# Fitting a nanobody to the helices of FliJ

How does a binder grip a surface where charged and oily side chains lie side by side? This site on the flagellar protein FliJ is helical, and it mixes glutamates, lysine and arginines with leucines, a methionine and a tyrosine. Covering nonpolar groups pays, but taking water away from a charge costs energy unless a partner replaces it.

Target sequence: MRFRYSMQKIVDLKGSEKSMAEWEYAASLGRLRAEEERLEQLLNERESVESRLVAASSEPIPLSELLTLQQYIDVLNERIRRQRNGVETAADQAGECRNRLKDRMVDEKVWLNAREKALVRFRTEWLAKEQNELDEIAITRAAAAASG

Starting nanobody: QVQLQESGGGLVMTGGSLRLSCAVSGRTLSTLDRAWFRQAPGKEREFVSGMGWSDGSTYSADSVKDRFTISRDKTKNTVYLQMNSLKPEDTAVYYCAAIQGFDENFVSIDIFYQYWGQGTQVTVSS

The predicted pose of the binder on its target:
């Protein structure tokens, strides 16, 4: 007894579409992590420079060094602002990939459920045929016993 | 970087209790939603329980919802899993996972989670 689902190629297609969306989502998470790492590096650098500026308030340093540190902090602040936008963009893209993956999962589930229903009907029909064959055998045996 | 550290695993007798902890650290701490997954040897990783971080909503697999309780301490940025009435079937490596904004309809699906801890072993003996 062997079940062959007539729409199996569509089930396979939906499975492949889900797998592609899974890969795309994983890639988008990797890009997001990379942007977060770049932001973390900038924040660490700014913290280091700010610590040097605080130390300068308790020790004499040349005015030119103080101005250079402040200028660098201004540069870092602008780079941090841009990098935060980059993180936000990557997060939005990951959200879009996640929503597409959700859609493909729903699509596949619909087809898997349809296949399950077809399997249940197939089993029910097979069992009904088996019962009819057993009934026919019993009738034949009863007839043979009565005549013999 | 976001880092998750599980603790609290160990060996316990059937019927016993354990509390797992997962501390989240890193500069971008915040509203990450948390979940616990587990994986027994030779089996697929399965969802145990999840929590919406900001609203405290909880979700648990049917197999554990009467025995395991997920909770949080926002001041320590830590999620807990209280496991009571442990059975040998609960033996597994337990993983903490996190994501920004889970969907309650997909909370149990591991591929959506971006951040993962290294896991803590829970062994339940007869």
């Amino acid at each position: 007894m062997r079940f062959r689902y007539s729409m199996q190629k569509i089930v396979d297609l939906k499975g492949s579409e889900k797998s592609m969306a899974e890969w795309e989502y994983a890639a988008s998470l990797g890009r997001l992590r990379a942007e977060e790492e770049r932001l973390e590096q900038l924040l660490n650098e700014r913290e280091s420079v700010e610590s040097r500026l605080v130390a300068a308030s308790s020790e004499p340093i040349p005015l030119s060094e103080l101005l250079t540190l402040q200028q660098y902090i201004d540069v870092l602040n602008e780079r941090i602002r841009r990098q935060r936008n980059g993180v936000e963009t990557a997060a939005d893209q990951a959200g879009e990939c996640r929503n597409r993956l959700k859609d493909r999962m729903v699509d596949e589930k619909v087809w898997l459920n349809a296949r399950e229903k077809a399997l249940v009907r197939f089993r029910t029909e097979w069992l009904a045929k088996e019962q009819n064959e057993l009934d026919e055998i019993a009738i034949t045996r009863a007839a043979a016993a009565a005549s013999g | 970087q976001v880092q998750l550290q599980e603790s609290g695993g160990g060996l316990v007798m059937t019927g016993g209790s354990l509390r797992l902890s997962c501390a989240v650290s890193g500069r971008t701490l915040s509203t990450l939603d948390r979940a616990w997954f587990r994986q027994a040897p030779g089996k697929e990783r399965e969802f145990v329980s999840g929590m919406g971080w900001s609203d405290g909503s909880t979700y648990s697999a049917d197999s554990v919802k009467d025995r395991f309780t997920i909770s949080r301490d926002k001041t320590k940025n830590t999620v807990y899993l209280q496991m009571n009435s442990l059975k040998p079937e609960d033996t597994a490596v337990y993983y903490c996972a996190a994501i920004q904004g889970f969907d309650e309809n997909f909370v149990s699906i591991d591929i959506f989670y971006q951040y993962w801890g290294q896991g803590t072993q829970v062994t339940v003996s007869s």

Every structure and outcome here is computed, with effects judged by a predicted interface score and none confirmed by experiment. Numbering runs sequentially along each chain, without an antibody numbering scheme. Swaps are always in the nanobody, and each variant is built on and compared with the current lead, initially the starting design.

## D103Q

What happens when an aspartate in CDR3 becomes a neutral amide?

Predicted affinity decreases sharply. D103 rests against target K102 and forms a salt bridge with it. Glutamine can hydrogen-bond but cannot offset the lysine's charge, which may explain why the variant has no reliable placement on the target.

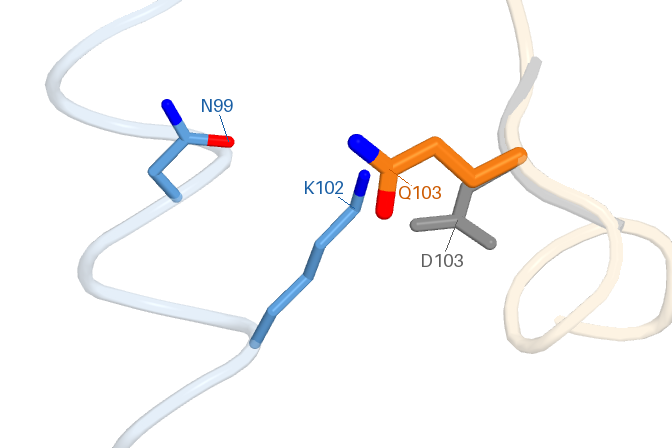
D103Q laid onto the earlier pose near target N99 and K102, with the old side chain gray, the new one orange and target residues blue. Only one of the repeated predictions is pictured each time, with dashes for its possible hydrogen bonds; the text follows the consensus of the predictions, so the two can differ.

## Q100R

How does a positive charge fare at CDR3 position 100?

The swap is predicted to strengthen binding, and this variant becomes the current lead. Q100 offers only a backbone hydrogen bond to target R98. Arginine keeps that bond and adds a salt bridge to target E36, the likely source of the gain. CDR1 also adjusts, with T28 meeting target L39, while in CDR3 F106 loses target M105.

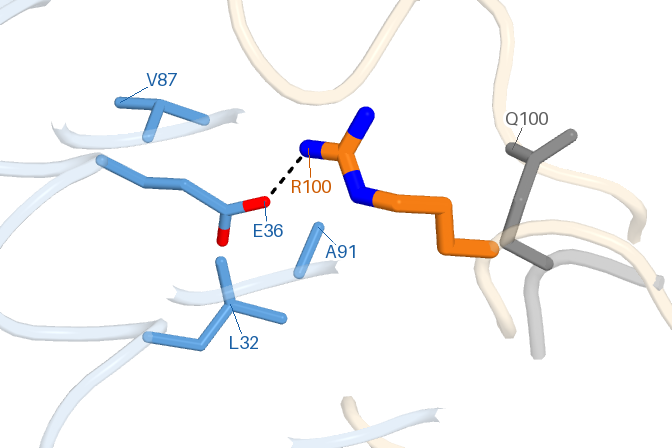
Q100R with target L32, E36, V87 and A91.

## R27G and I99R

What if CDR1 gives up an arginine and CDR3 gains one?

The variant is far inferior by the score. Its position on FliJ becomes uncertain. Glycine removes a side chain that pairs with target E40 and E47, lies against L43 and hydrogen-bonds to N44. Meanwhile, I99R puts a positive charge where isoleucine touches target R98. Either change could be responsible.

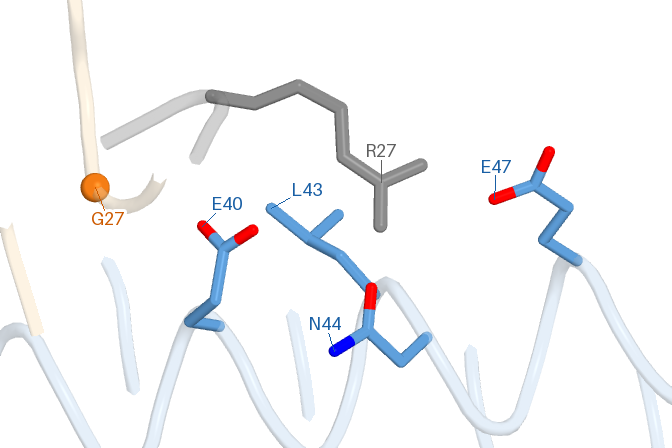
R27G laid onto the earlier pose, with target E40, L43, N44 and E47.

## D103Y and Y115Q

Can CDR3 take a tyrosine at one position and give one up at another?

Together these swaps are predicted to weaken binding greatly. No dependable complex emerges. Y103 cannot form the salt bridge to target K102, and Q115 lacks the ring that lies against target R33 and E36 while hydrogen-bonding to the latter. The result fits the need for charge suggested by D103Q, but does not isolate position 115.

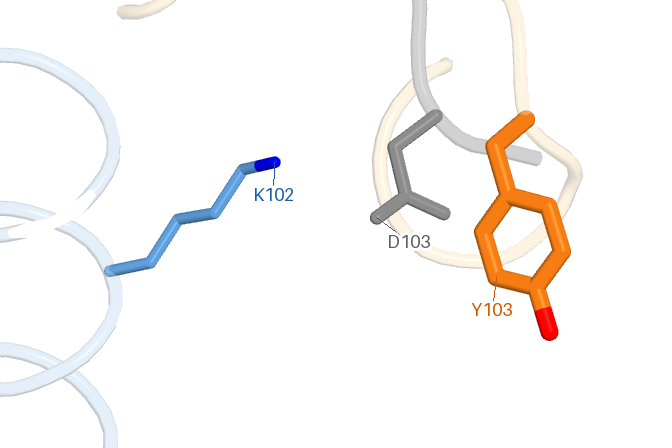
D103Y laid onto the earlier pose beside target K102.

## R27K and L29G

What follows when CDR1 trades arginine for lysine and leucine for glycine?

Predicted affinity increases, and both swaps enter the current lead. K27 keeps the salt bridge to target E47, the contact with L43 and the hydrogen bonds to N44 and E40, though it no longer forms a salt bridge with E40. The nanobody's L29 only grazes target E36, and glycine has no lasting contact.

Between them, T28 gains a hydrogen bond to target E40. A slimmer cation and a more flexible backbone may let the loop settle better, but this variant cannot divide the credit.

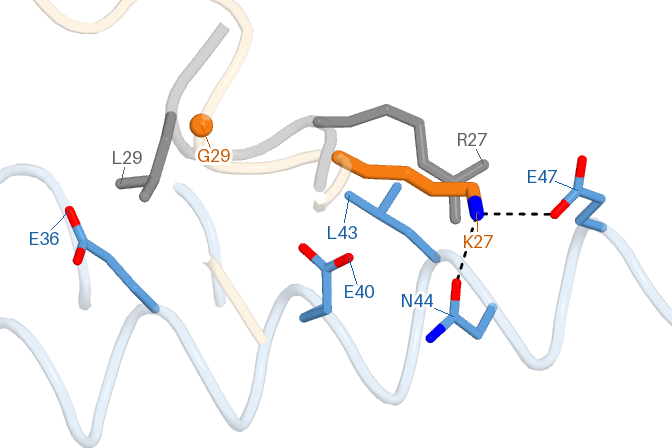
R27K and L29G with target E36, E40, L43, N44 and E47.

## I99Y

How does an aromatic ring do at CDR3 position 99?

By the score it is much inferior. I99 only brushes target Y25 and R98, and tyrosine makes no consistent contact. Neighboring R100 regains a backbone hydrogen bond to target R98 but fits less closely against E36. These small shifts do not explain so large a loss; the ring may disturb the loop's shape.

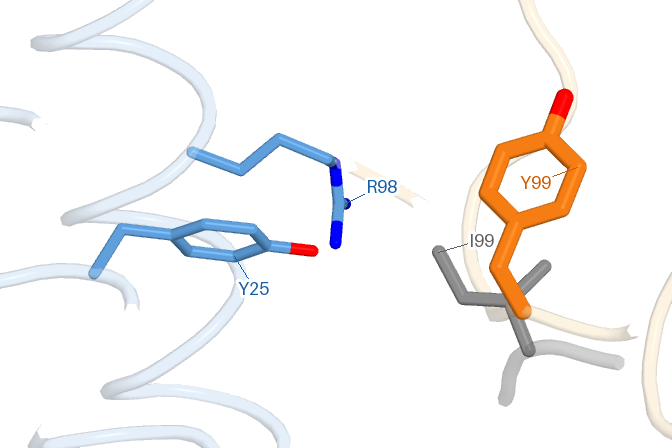
I99Y with target Y25 and R98.

## K27R

What does arginine do at position 27 now that position 29 is glycine?

It is predicted to weaken binding substantially. R27 keeps target L43 and the salt bridge to E47, but loses the hydrogen bonds to E40 and N44 and approaches the like charge of target R46. T28 also loses its hydrogen bonds to target E40. In this version of the loop, lysine is clearly preferred, perhaps because its smaller head fits without displacing its neighbor.

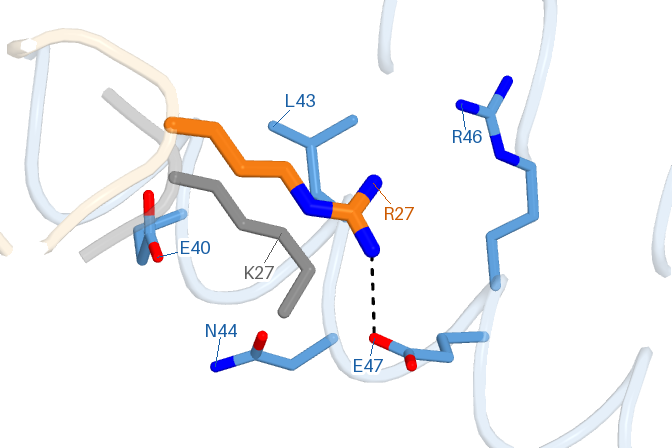
K27R with target E40, L43, N44, R46 and E47.

## G26D, G101F and F112Y

What comes of replacing two glycines and adding a hydroxyl to a CDR3 ring?

Predicted affinity decreases steeply. The binding geometry is left unresolved. G26D puts an acid near target E40, and G101F adds bulk near target R98, where each glycine makes only slight contact. F112Y alters a ring nestled among target Y25, R98, L101, K102 and M105. Repulsion, crowding and a buried hydroxyl are all possible causes.

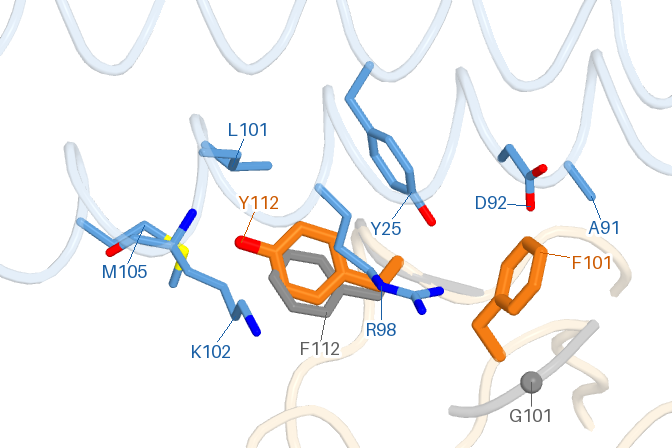
F112Y and G101F laid onto the earlier pose, with target Y25, A91, D92, R98, L101, K102 and M105.

## F106W, V107L and I111F

What happens when three hydrophobic CDR3 residues grow larger?

The variant is superior by the score, so all three swaps join the current lead. Where F106 touches only target K102, tryptophan also covers target M105 and V106. Where I111 skims target E22, Y25 and L101, phenylalanine sits firmly against them. Position 107 has no persistent contact before or after.

The broader rings plausibly bury more nonpolar surface, including the carbon stems of charged side chains, although no single swap is isolated.

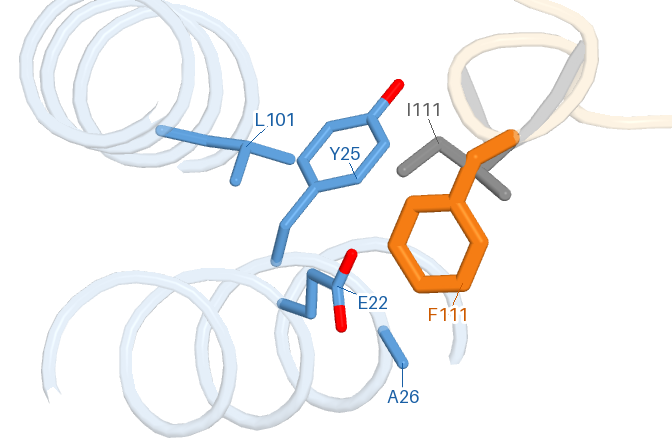
I111F with target E22, Y25, A26 and L101.

## F112W

How does a larger ring fare at position 112?

Predicted affinity decreases markedly. Tryptophan keeps the backbone hydrogen bond to target Y25 and most of phenylalanine's neighbors, but loses target M105. Nearby, W106 loses target V106. The space seems to suit a phenyl ring, with a larger one upsetting the surrounding fit.

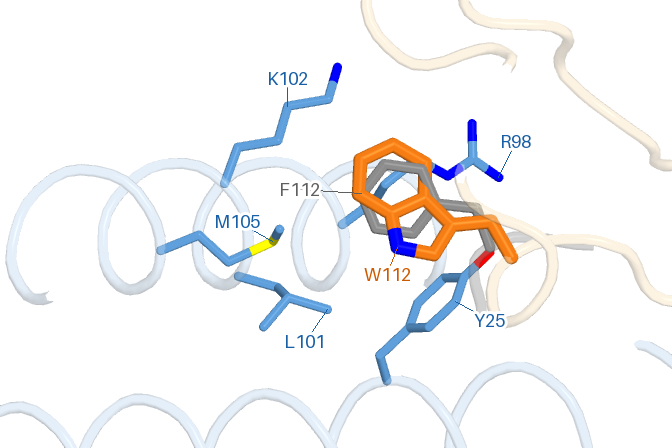
F112W with target Y25, R98, L101, K102 and M105.

## F112Y

What does the extra hydroxyl do on its own?

This swap is predicted to weaken binding severely. Tyrosine stays with target Y25 and R98 but loses L101, K102 and M105. W106 shifts toward target R98 and L101, and D103 loses its salt bridge to target K102. A hydroxyl is probably hard to accommodate in this snug, largely nonpolar space.

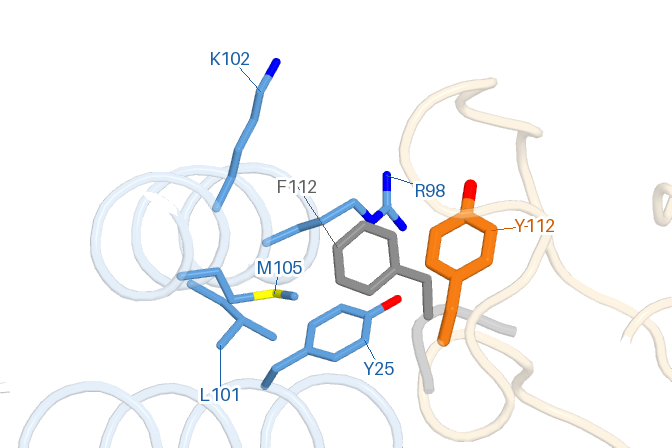
F112Y with target Y25, R98, L101, K102 and M105.

## Y115P

What is the effect of proline at the end of CDR3?

The variant proves far inferior by the score. It cannot be placed on the target with confidence. Y115 leans on target R33 and hydrogen-bonds to E36. Proline lacks both the aromatic face and the hydroxyl, and it constrains the backbone, so lost contacts and altered shape may both contribute.

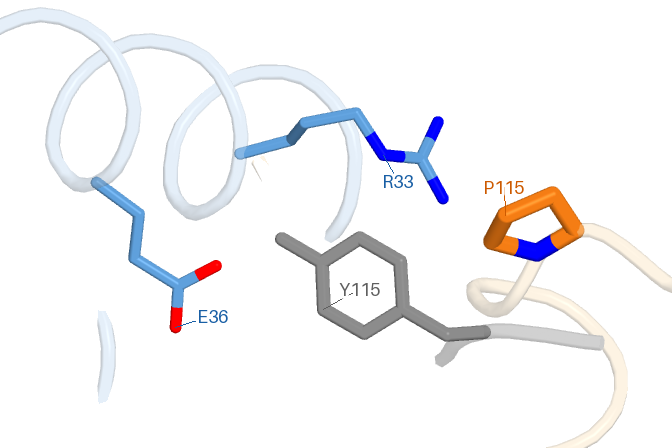
Y115P laid onto the earlier pose, with target R33 and E36.

## T28R, R100V and F112Y

What if an arginine appears in CDR1, another leaves CDR3, and position 112 becomes tyrosine?

A large decrease in predicted affinity follows. No trustworthy arrangement is found. T28R replaces a small residue that fits against target E36, L39 and E40 and hydrogen-bonds to E40. R100V removes a salt bridge to target E36. Since F112Y is very costly alone, the other two swaps cannot be judged here.

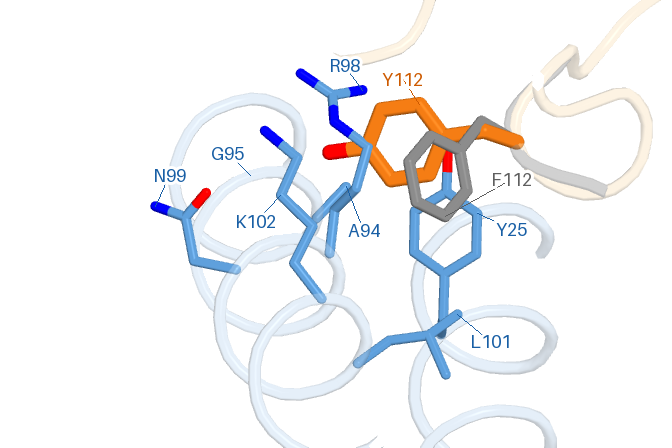
F112Y laid onto the earlier pose, with target Y25, A94, G95, R98, N99, L101 and K102.

## F112S

How does a small polar residue do at position 112?

Serine is predicted to weaken binding considerably. Only its backbone hydrogen bond to target Y25 survives. I109 also loses target M105, and the salt bridge from D103 to target K102 breaks. Taken with tryptophan and tyrosine, this suggests that phenylalanine both fills the space and positions the loop around it.

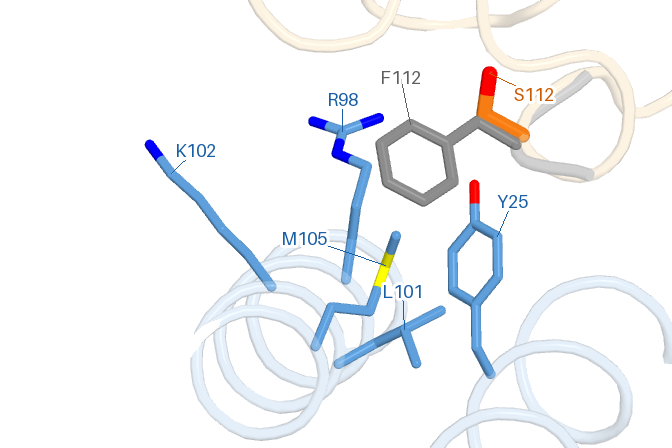
F112S with target Y25, R98, L101, K102 and M105.

## G26Y and Y113F

What results from adding a ring to CDR1 and removing a hydroxyl from CDR3?

The variant is inferior by the score. G26 and Y113 lightly touch target E40 and L29, respectively, and neither replacement holds a contact. The nanobody's Q1 picks up target E37 and E40, but K27 and T28 lose their hydrogen bonds to E40. That pattern hints at a displaced CDR1, though Y113F may share the blame.

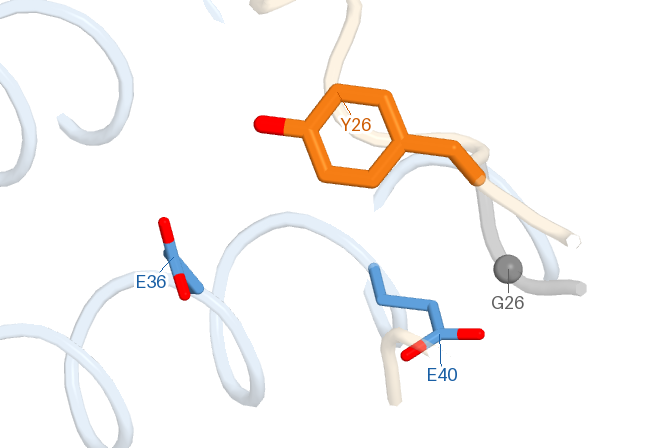
G26Y with target E36 and E40.

## R100W and Q114Y

How do aromatic rings fare in place of two polar CDR3 residues?

Predicted affinity decreases by a wide margin. W100 lies against target L32, E36 and A91 but gives up the salt bridge to E36. Y114 touches target L29 and L32 but loses glutamine's hydrogen bonds to R33 and E36. T28 also loses its bonds to target E40. The added nonpolar contact apparently cannot repay these polar losses, though the two swaps are not separated.

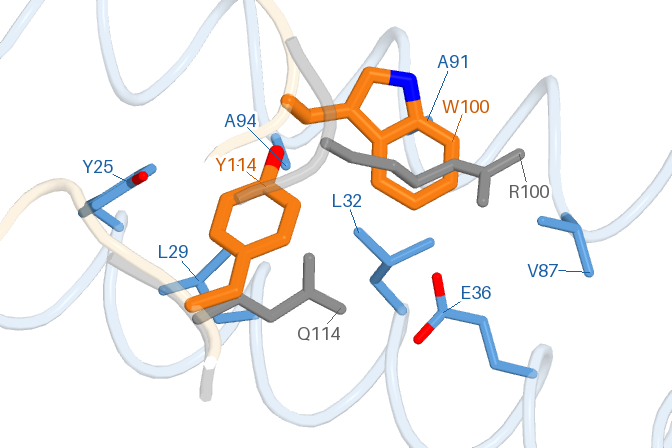
Q114Y and R100W with target Y25, L29, L32, E36, V87, A91 and A94.

## What FliJ asks of a binder

The best design carries R27K, L29G, Q100R, F106W, V107L and I111F. It is far superior to the start by the score, and its interface is predicted with confidence.

Final nanobody: QVQLQESGGGLVMTGGSLRLSCAVSGKTGSTLDRAWFRQAPGKEREFVSGMGWSDGSTYSADSVKDRFTISRDKTKNTVYLQMNSLKPEDTAVYYCAAIRGFDENWLSIDFFYQYWGQGTQVTVSS

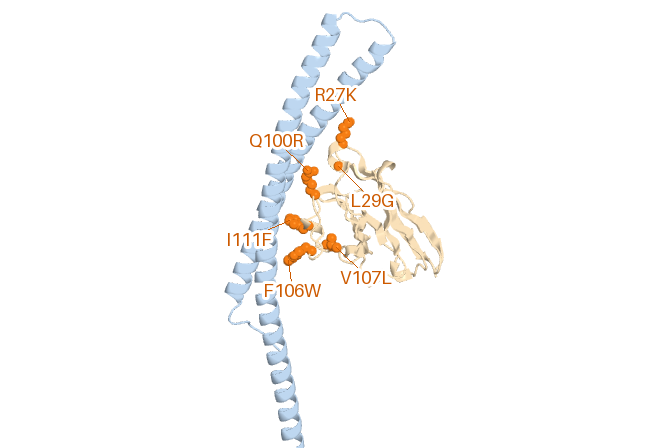
The final complex, with FliJ pale blue, the nanobody pale orange and the side chains that differ from the start as orange spheres.

Along the target's acidic stretch, the predictions favor cations and hydrogen-bonding groups. Lysine at 27 pairs with target E47, and T28 hydrogen-bonds to target E40. R100 forms a salt bridge with target E36, which Q114 and Y115 also engage while contacting target R33.

Around target Y25, L101 and M105, they favor closely fitted hydrophobic side chains. Phenylalanine at 112 is central, flanked by F111, I109 and W106, with the negative charge of D103 meeting target K102.

The predictions argue against neutralizing position 103, changing the size or polarity of F112, restoring arginine at 27 alongside G29, and placing tyrosine at 99 or proline at 115. Variants that fill the glycines at 26 or 101, or trade the polar partners of target E36 for rings, also fare poorly, although those swaps appear only in combination.